Q: The target is a DUF1330 domain-containing protein from Pseudomonadota, and the binder is a nanobody.

Target sequence: MTAYLIVYRETPVTDPEAIAEYSRRNQENAPASQAQFSVVPRVVYGKAEGLEGPTPDGVVMLEFPTVEAARGWYESEAYQQAIPFRLKAAKWRVVLVEGLG

Starting nanobody: QVQLVESGGGLVQAGGSLRLSCAASGYIYGIIAMGWFRQAPGKEREGVAAMYLFFGVTLYADSVKGRFTISRDKGKNTVYLQMDSLKPEDTATYYCAARLLASRGGLYDHWGQGTQVTVSS

This is the structural model for those sequences.
Amino acid sequence: MTAYLIVYRETPVTDPEAIAEYSRRNQENAPASQAQFSVVPRVVYGKAEGLEGPTPDGVVMLEFPTVEAARGWYESEAYQQAIPFRLKAAKWRVVLVEGLG
Amino acid sequence: QVQLVESGGGLVQAGGSLRLSCAASGYIYGIIAMGWFRQAPGKEREGVAAMYLFFGVTLYADSVKGRFTISRDKGKNTVYLQMDSLKPEDTATYYCAARLLASRGGLYDHWGQGTQVTVSS
């Protein structure tokens, strides 16, 4: 079953240096992450419209071949080391959800 | 804090090629995507190609698919637009733009000065 990580940035960024460090680490790790976990980005901070409730400041949706791959990516050492920088920079909601395929 | 400098524009005959460069400096790790836009006289600015830097995803306008290629130089914070099989309709000022991770989603908020591309018959 495919799986999706859906990331909502619920507030504007308040620490641009922290979010830049998060970005730097993710850019460095992306080739390995794509090779190991088969991640496919489907939404990367595209323009969003809140149809009910407040509009999130940004949305990311990543597709994985399995829940295990998605969890593995999230729990990887490289990603876990980047998370504190992301959490400093804004408020977030991150959901792992099983798809239909 | 992000500065974008385009180069590589010029005059070329139809069927020819040009390669545009966009060098980014300053707050470069905040950049998540870089794109090329163009504007011909009397027309609206339109997107041409874009690249998301840490996923390697590329996007193209239908009018340039198969003819234009966006690419990145890993150590120089530079993206390129290789333009092949150029047509007179590709004549425009070409602009480089960047999206920052700190910006609200959907915005390109940093722009270069533009470089002229003219394709003669």

Where is the site?

A: It spans the target's helical face from P16 to Q27, strand residues including R9, P41, V44 and L62, and loop residue Y45. All structures and binding outcomes here are computed, not measured. Numbering is sequential along each chain, not an antibody scheme. Substitutions are always in the binder, and each variant is compared with the template, the best design so far.

Q: Could I to Q at position 32 tighten the hold?

A: No, a looser hold is predicted. In CDR1, I32 rests against target Y45. Glutamine keeps that contact and adds V44, so the contacts don't explain the decline.

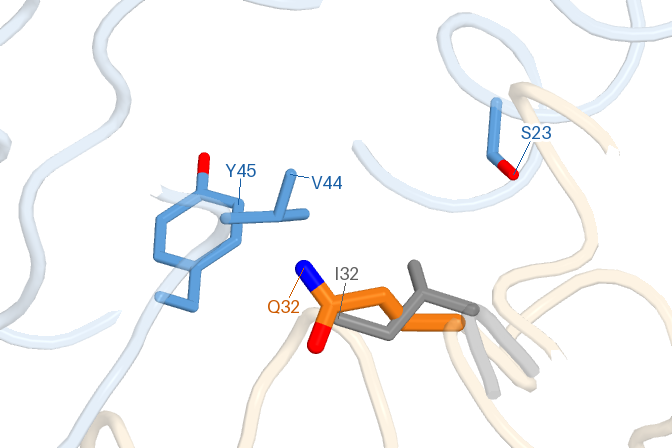
I to Q at position 32 near target S23, V44 and Y45, with old side chains gray, new ones orange and target residues blue. Each close-up shows one of several predicted models, with close polar atoms joined by dashes; the text goes by what most predictions agree on, which may be fewer bonds.

Q: Would G to D at position 56 with A to D at position 102 be preferred?

A: No, the template is predicted to bind far better. D56 in CDR2 gains contact with target A30 and P31, but D102 in CDR3 leaves target V13 and only grazes R9. Binder I32 and R99 also lose target Y45.

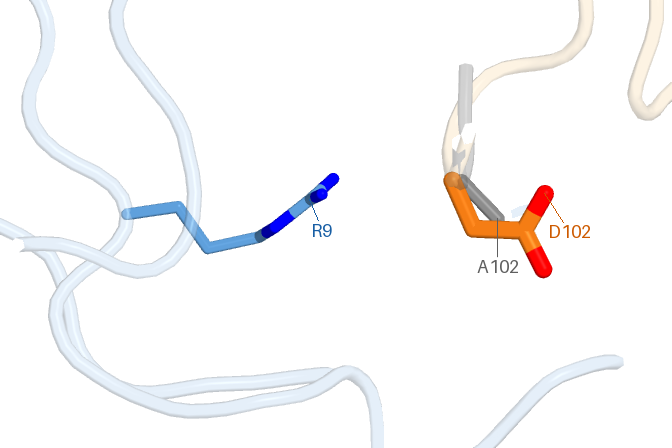
A to D at position 102 near target R9, with the old binder laid onto the new pose.

Q: How does binding fare with A to R at position 102 and R to W at position 104?

A: It is predicted to be severely impaired. The original CDR3 residues touch target V13 and D57, respectively. The variant has no reliable pose, so its contacts are unknown.

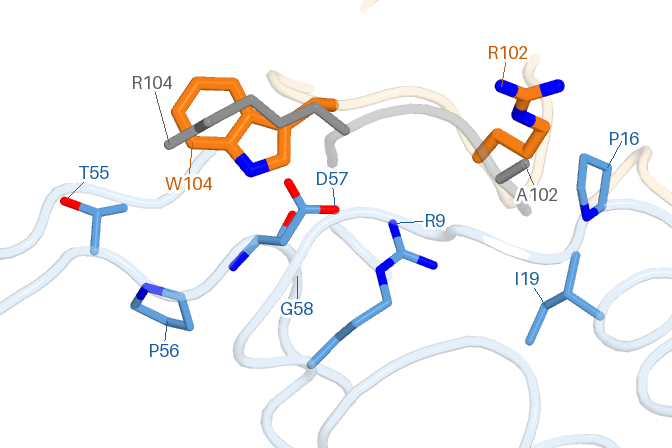
A to R at position 102 and R to W at position 104 near target R9, P16, I19 and D57.

Q: Would A to Y at position 102 with G to Y at position 106 improve our hit?

A: No, a setback is predicted. Y102 extends from target V13 to P16 and I19. Y106 meets target K47, but glycine's backbone hydrogen bond to Y45 disappears, as does binder G105's to target D57. Those bonds may outweigh the added packing.

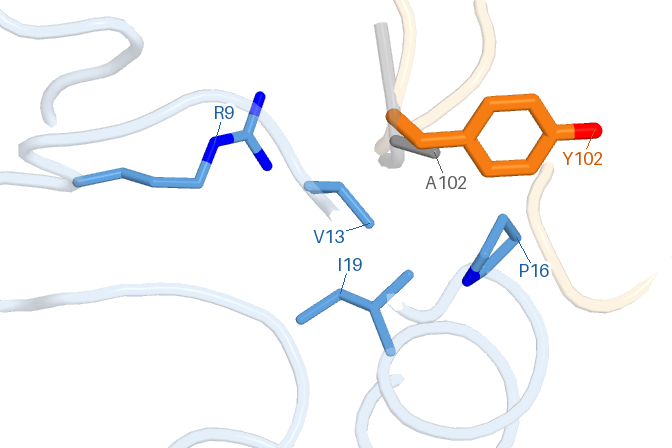
A to Y at position 102 near target V13, P16 and I19.

Q: Do F to W at position 55, R to W at position 99 and G to D at position 105 leave binding unchanged?

A: No, predicted binding drops sharply. W55 in CDR2 keeps the hydrophobic patch of target P41, V44 and L62. However, hydrogen bonds vanish from position 55 to target Q34, 99 to Y45 and 105 to D57, and no substitution can be singled out.

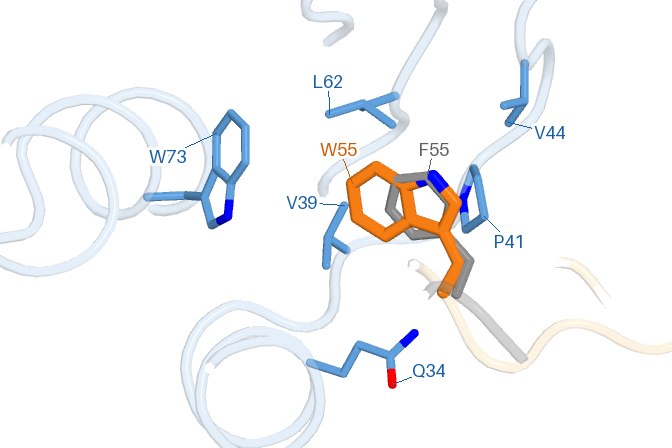
F to W at position 55 near target P41, V44 and L62.

Q: Should I worry about F to G at position 54, G to D at position 56 and V to F at position 57?

A: No, they are predicted to enhance binding, and this becomes the template. Glycine largely gives up F54's contact with target N26 and Q27, while neighboring L53 settles against Q27. Binder D56 brushes target A30, and F57 keeps valine's contact with P41. Less bulk at 54 may let CDR2 seat better, though the credit is shared.

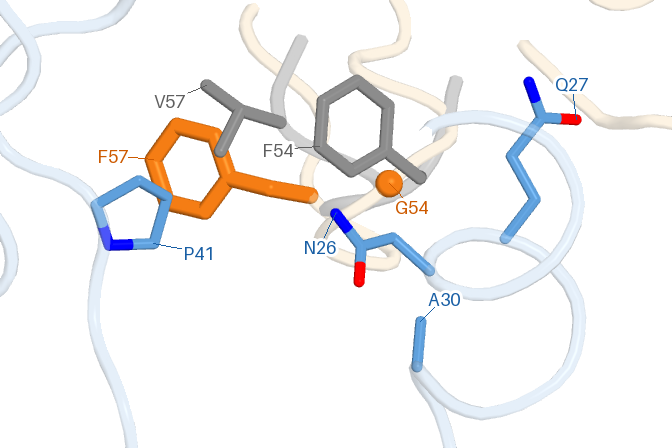
F to G at position 54 and V to F at position 57 near target N26, Q27, A30 and P41.

Q: Could G to T at position 105 strengthen the grip?

A: Yes, a tighter hold is predicted, and T105 is carried forward. Glycine skims target Y45, G46, K47 and D57, and threonine only K47, so the contacts don't account for the gain.

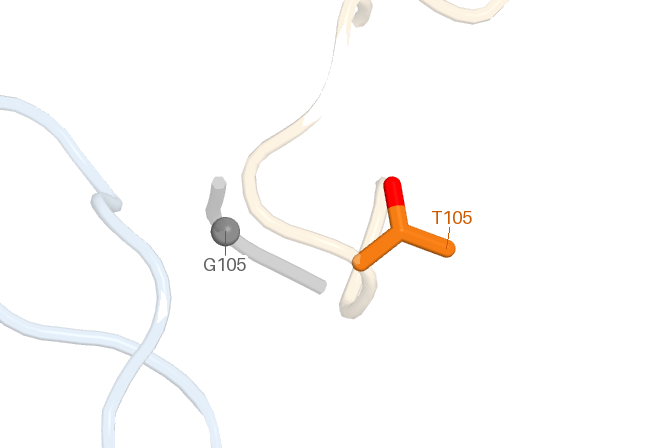
G to T at position 105, with the old binder laid onto the new pose and no target residue close enough to draw.

Q: Would L to D at position 53 engage the target better?

A: No, the prediction strongly favors the template. L53 lies against target Q27, while the aspartate variant has no dependable pose. A short, charged side chain probably cannot replace leucine's nonpolar packing.

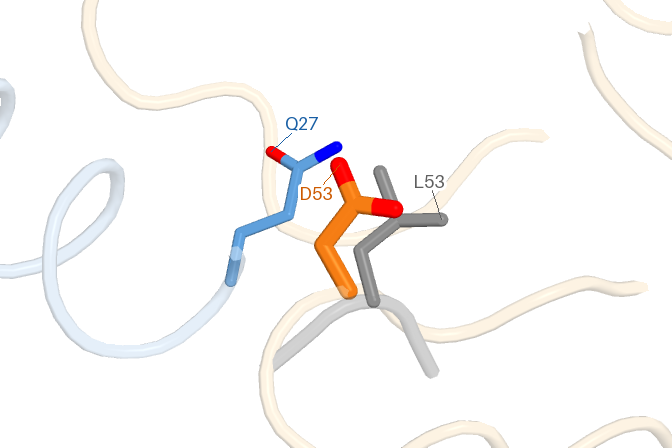
L to D at position 53 near target Q27.

Q: What follows from Y to F at position 29, I to P at position 31 and L to I at position 101?

A: Predicted binding is about unchanged, so the template stays. F29 keeps target A20 but loses R24 and the bond to S23. Binder P31 keeps the backbone bond to target Q27 and adds S23, while I101 adds Y22 and S23 to leucine's contacts. Gains and losses may cancel.

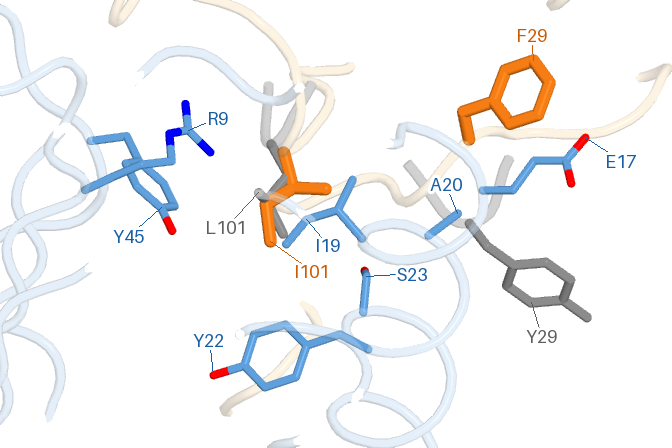
Y to F at position 29 and L to I at position 101 near target I19, A20, Y22 and Y45.

Q: Would Y to D at position 29 with Y to F at position 52 be an improvement?

A: No, a large setback is predicted. F52 touches target V44 just as tyrosine does, but D29 only grazes A20 and R24, where the ring rested. That lost packing is the likelier cause.

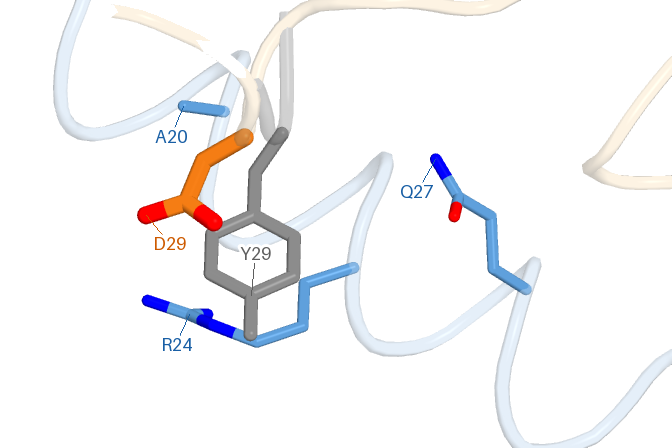
Y to D at position 29 near target A20, R24 and Q27.

Q: Does Y to S at position 29 leave binding as it is?

A: No, predicted binding falls steeply. Serine hardly reaches target A20 and loses R24 and the S23 bond, while binder Y27 leaves target P16 and A20. This isolates position 29, which seems to need a ring to cover the helix.

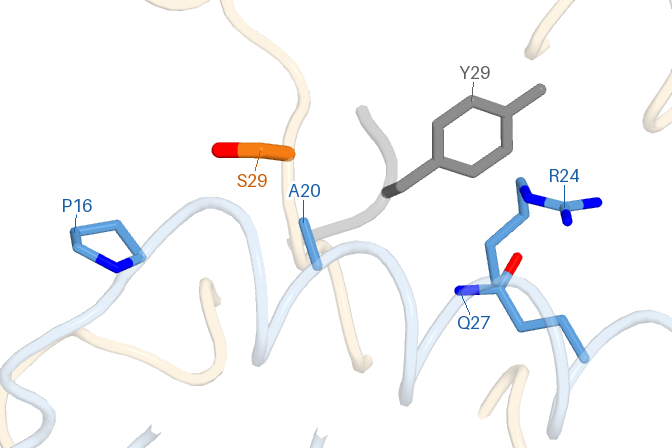
Y to S at position 29 near target A20 and R24.

Q: Might I to D at position 32 with G to S at position 54 wreck binding?

A: No, binding is predicted to improve, and both enter the template. I32 only skims target V44 and Y45 here, whereas aspartate hydrogen-bonds to S23. Binder S54, like glycine, touches the helix lightly, and Y29 gains a bond to target E21. These polar contacts may help, but neither substitution is isolated.

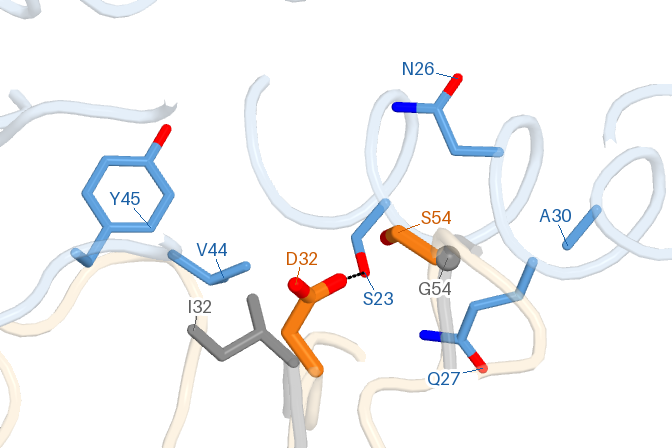
I to D at position 32 and G to S at position 54 near target S23, N26 and Q27.

Q: Could R to H at position 104 give a firmer hold?

A: No, the modelled hold stays similar, and arginine remains. Both side chains only brush target D57, suggesting that arginine's charge contributes little.

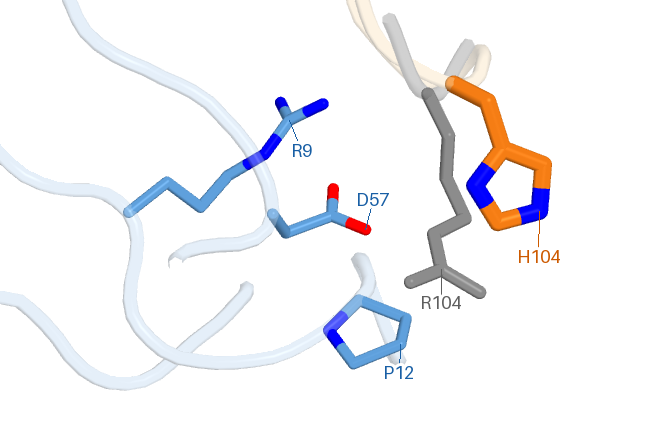
R to H at position 104 near target R9, P12 and D57.

Q: Would F to K at position 55, F to I at position 57 and L to E at position 101 be preferred?

A: No, the template is far ahead in predicted binding, and no trustworthy pose emerges. F55 covers target P41, V44 and L62, F57 touches P41, and L101 nestles among I19, Y22 and Y45. Placing charges on these largely nonpolar surfaces is probably costly.

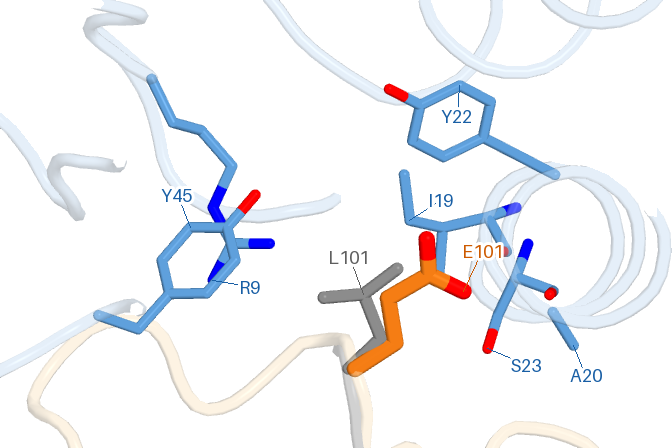
L to E at position 101 near target I19, Y22 and Y45, with the variant laid onto the earlier pose.

Q: What is the outcome of S to T at position 54?

A: Predicted binding is impaired. Threonine presses against target S23, N26 and Q27, which serine only skims, and binder D32 loses its S23 bond. The extra methyl may crowd the helix.

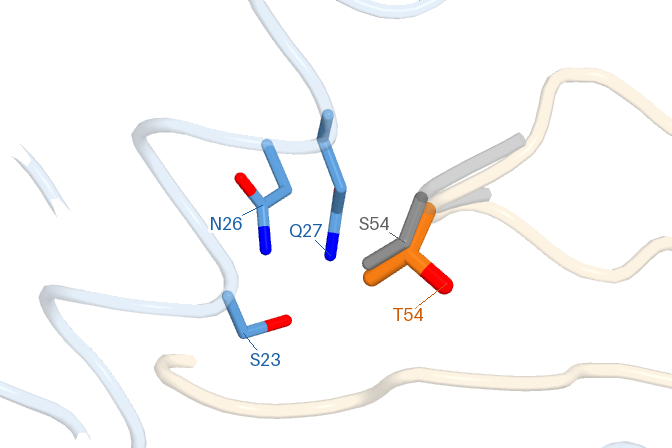
S to T at position 54 near target S23, N26 and Q27.

Q: Would S to A at position 54 with A to D at position 102 advance our hit?

A: No, it is a predicted step back. A54 stays in light contact with the helix, while D102 keeps target V13 but loses P16. The bonds from binder Y29 to target E21 and D32 to S23 also go.

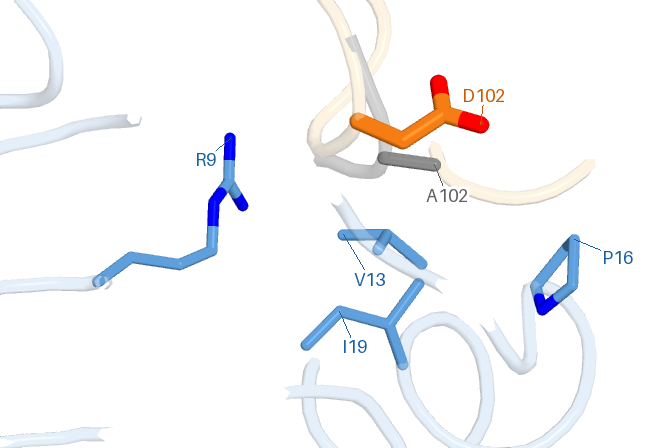
A to D at position 102 near target V13 and P16.

Q: Is binding unchanged by L to I at position 101 with A to D at position 102?

A: Yes, about unchanged in the prediction, so neither is kept. I101 loses target Y22 but retains I19, S23, Y45 and the backbone bond to R9. D102 again loses target P16, so aspartate there is not always costly.

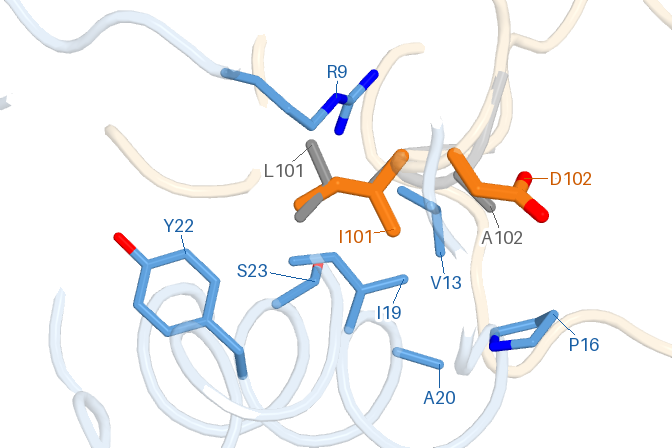
L to I at position 101 and A to D at position 102 near target V13, I19 and Y22.

Q: Should I be concerned about S to G at position 54 with T to P at position 58?

A: No, predicted binding is about level, and the template stands. Position 58 makes no lasting contact either way, and G54 skims the helix. The bonds to target E21 and S23 vanish, perhaps offset by binder F57 reaching target V40.

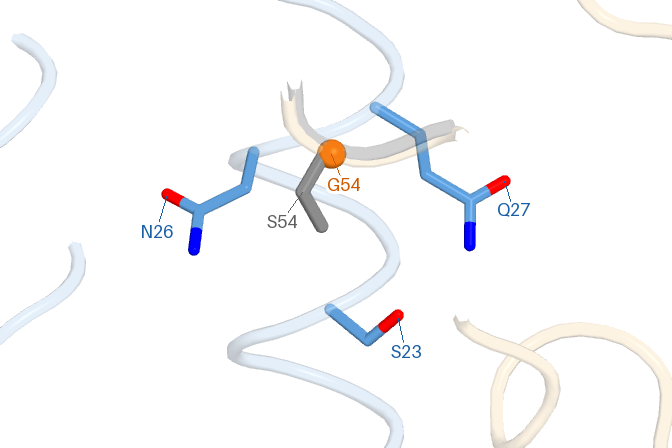
S to G at position 54 near target S23, N26 and Q27.

Q: Could I to A at position 31, F to Y at position 55 and R to K at position 99 tighten the hold?

A: No, a much looser hold is predicted. A31 keeps the backbone bond to target Q27, Y55 keeps the hydrophobic patch, and K99, like arginine, makes little contact. Bonds to target E21 and from binder D32 go, but the previous variant tolerates that. Burying tyrosine's hydroxyl is one possible cost.

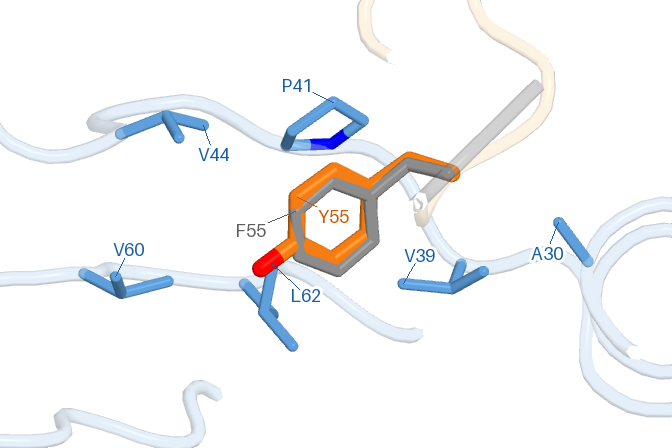
F to Y at position 55 near target P41, V44 and L62.

Q: Which design is best overall?

A: The template carrying D32, S54, D56, F57 and T105, which has a confidently modelled interface and is predicted to bind far better than the start.

Final sequence: QVQLVESGGGLVQAGGSLRLSCAASGYIYGIDAMGWFRQAPGKEREGVAAMYLSFDFTLYADSVKGRFTISRDKGKNTVYLQMDSLKPEDTATYYCAARLLASRTGLYDHWGQGTQVTVSS

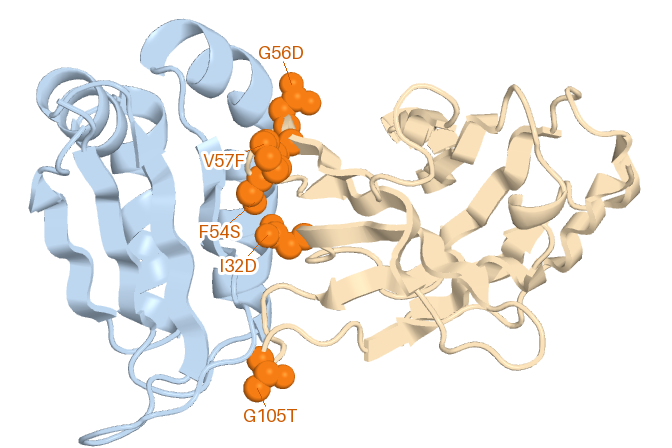
The final complex, with the target pale blue, the binder pale orange and side chains differing from the start as orange spheres.

Q: What does this target want from a binder?

A: The predictions favor nonpolar anchors: an aromatic at 29 over target A20, leucine at 53 against Q27, phenylalanine at 55 on P41, V44 and L62, and leucine or isoleucine at 101 between I19 and Y45. They also favor serine or glycine at 54, threonine at 105 and, in combination, aspartate at 32 facing target S23. Backbone bonds from binder 31, 101 and 106 to target Q27, R9 and Y45 complete the interface.

They disfavor small polar residues at 29, aspartate at 53, glutamine at 32 and threonine at 54. Replacing F55, charging 101 and adding bulk at 102 or 106 also fare poorly, though only alongside other substitutions.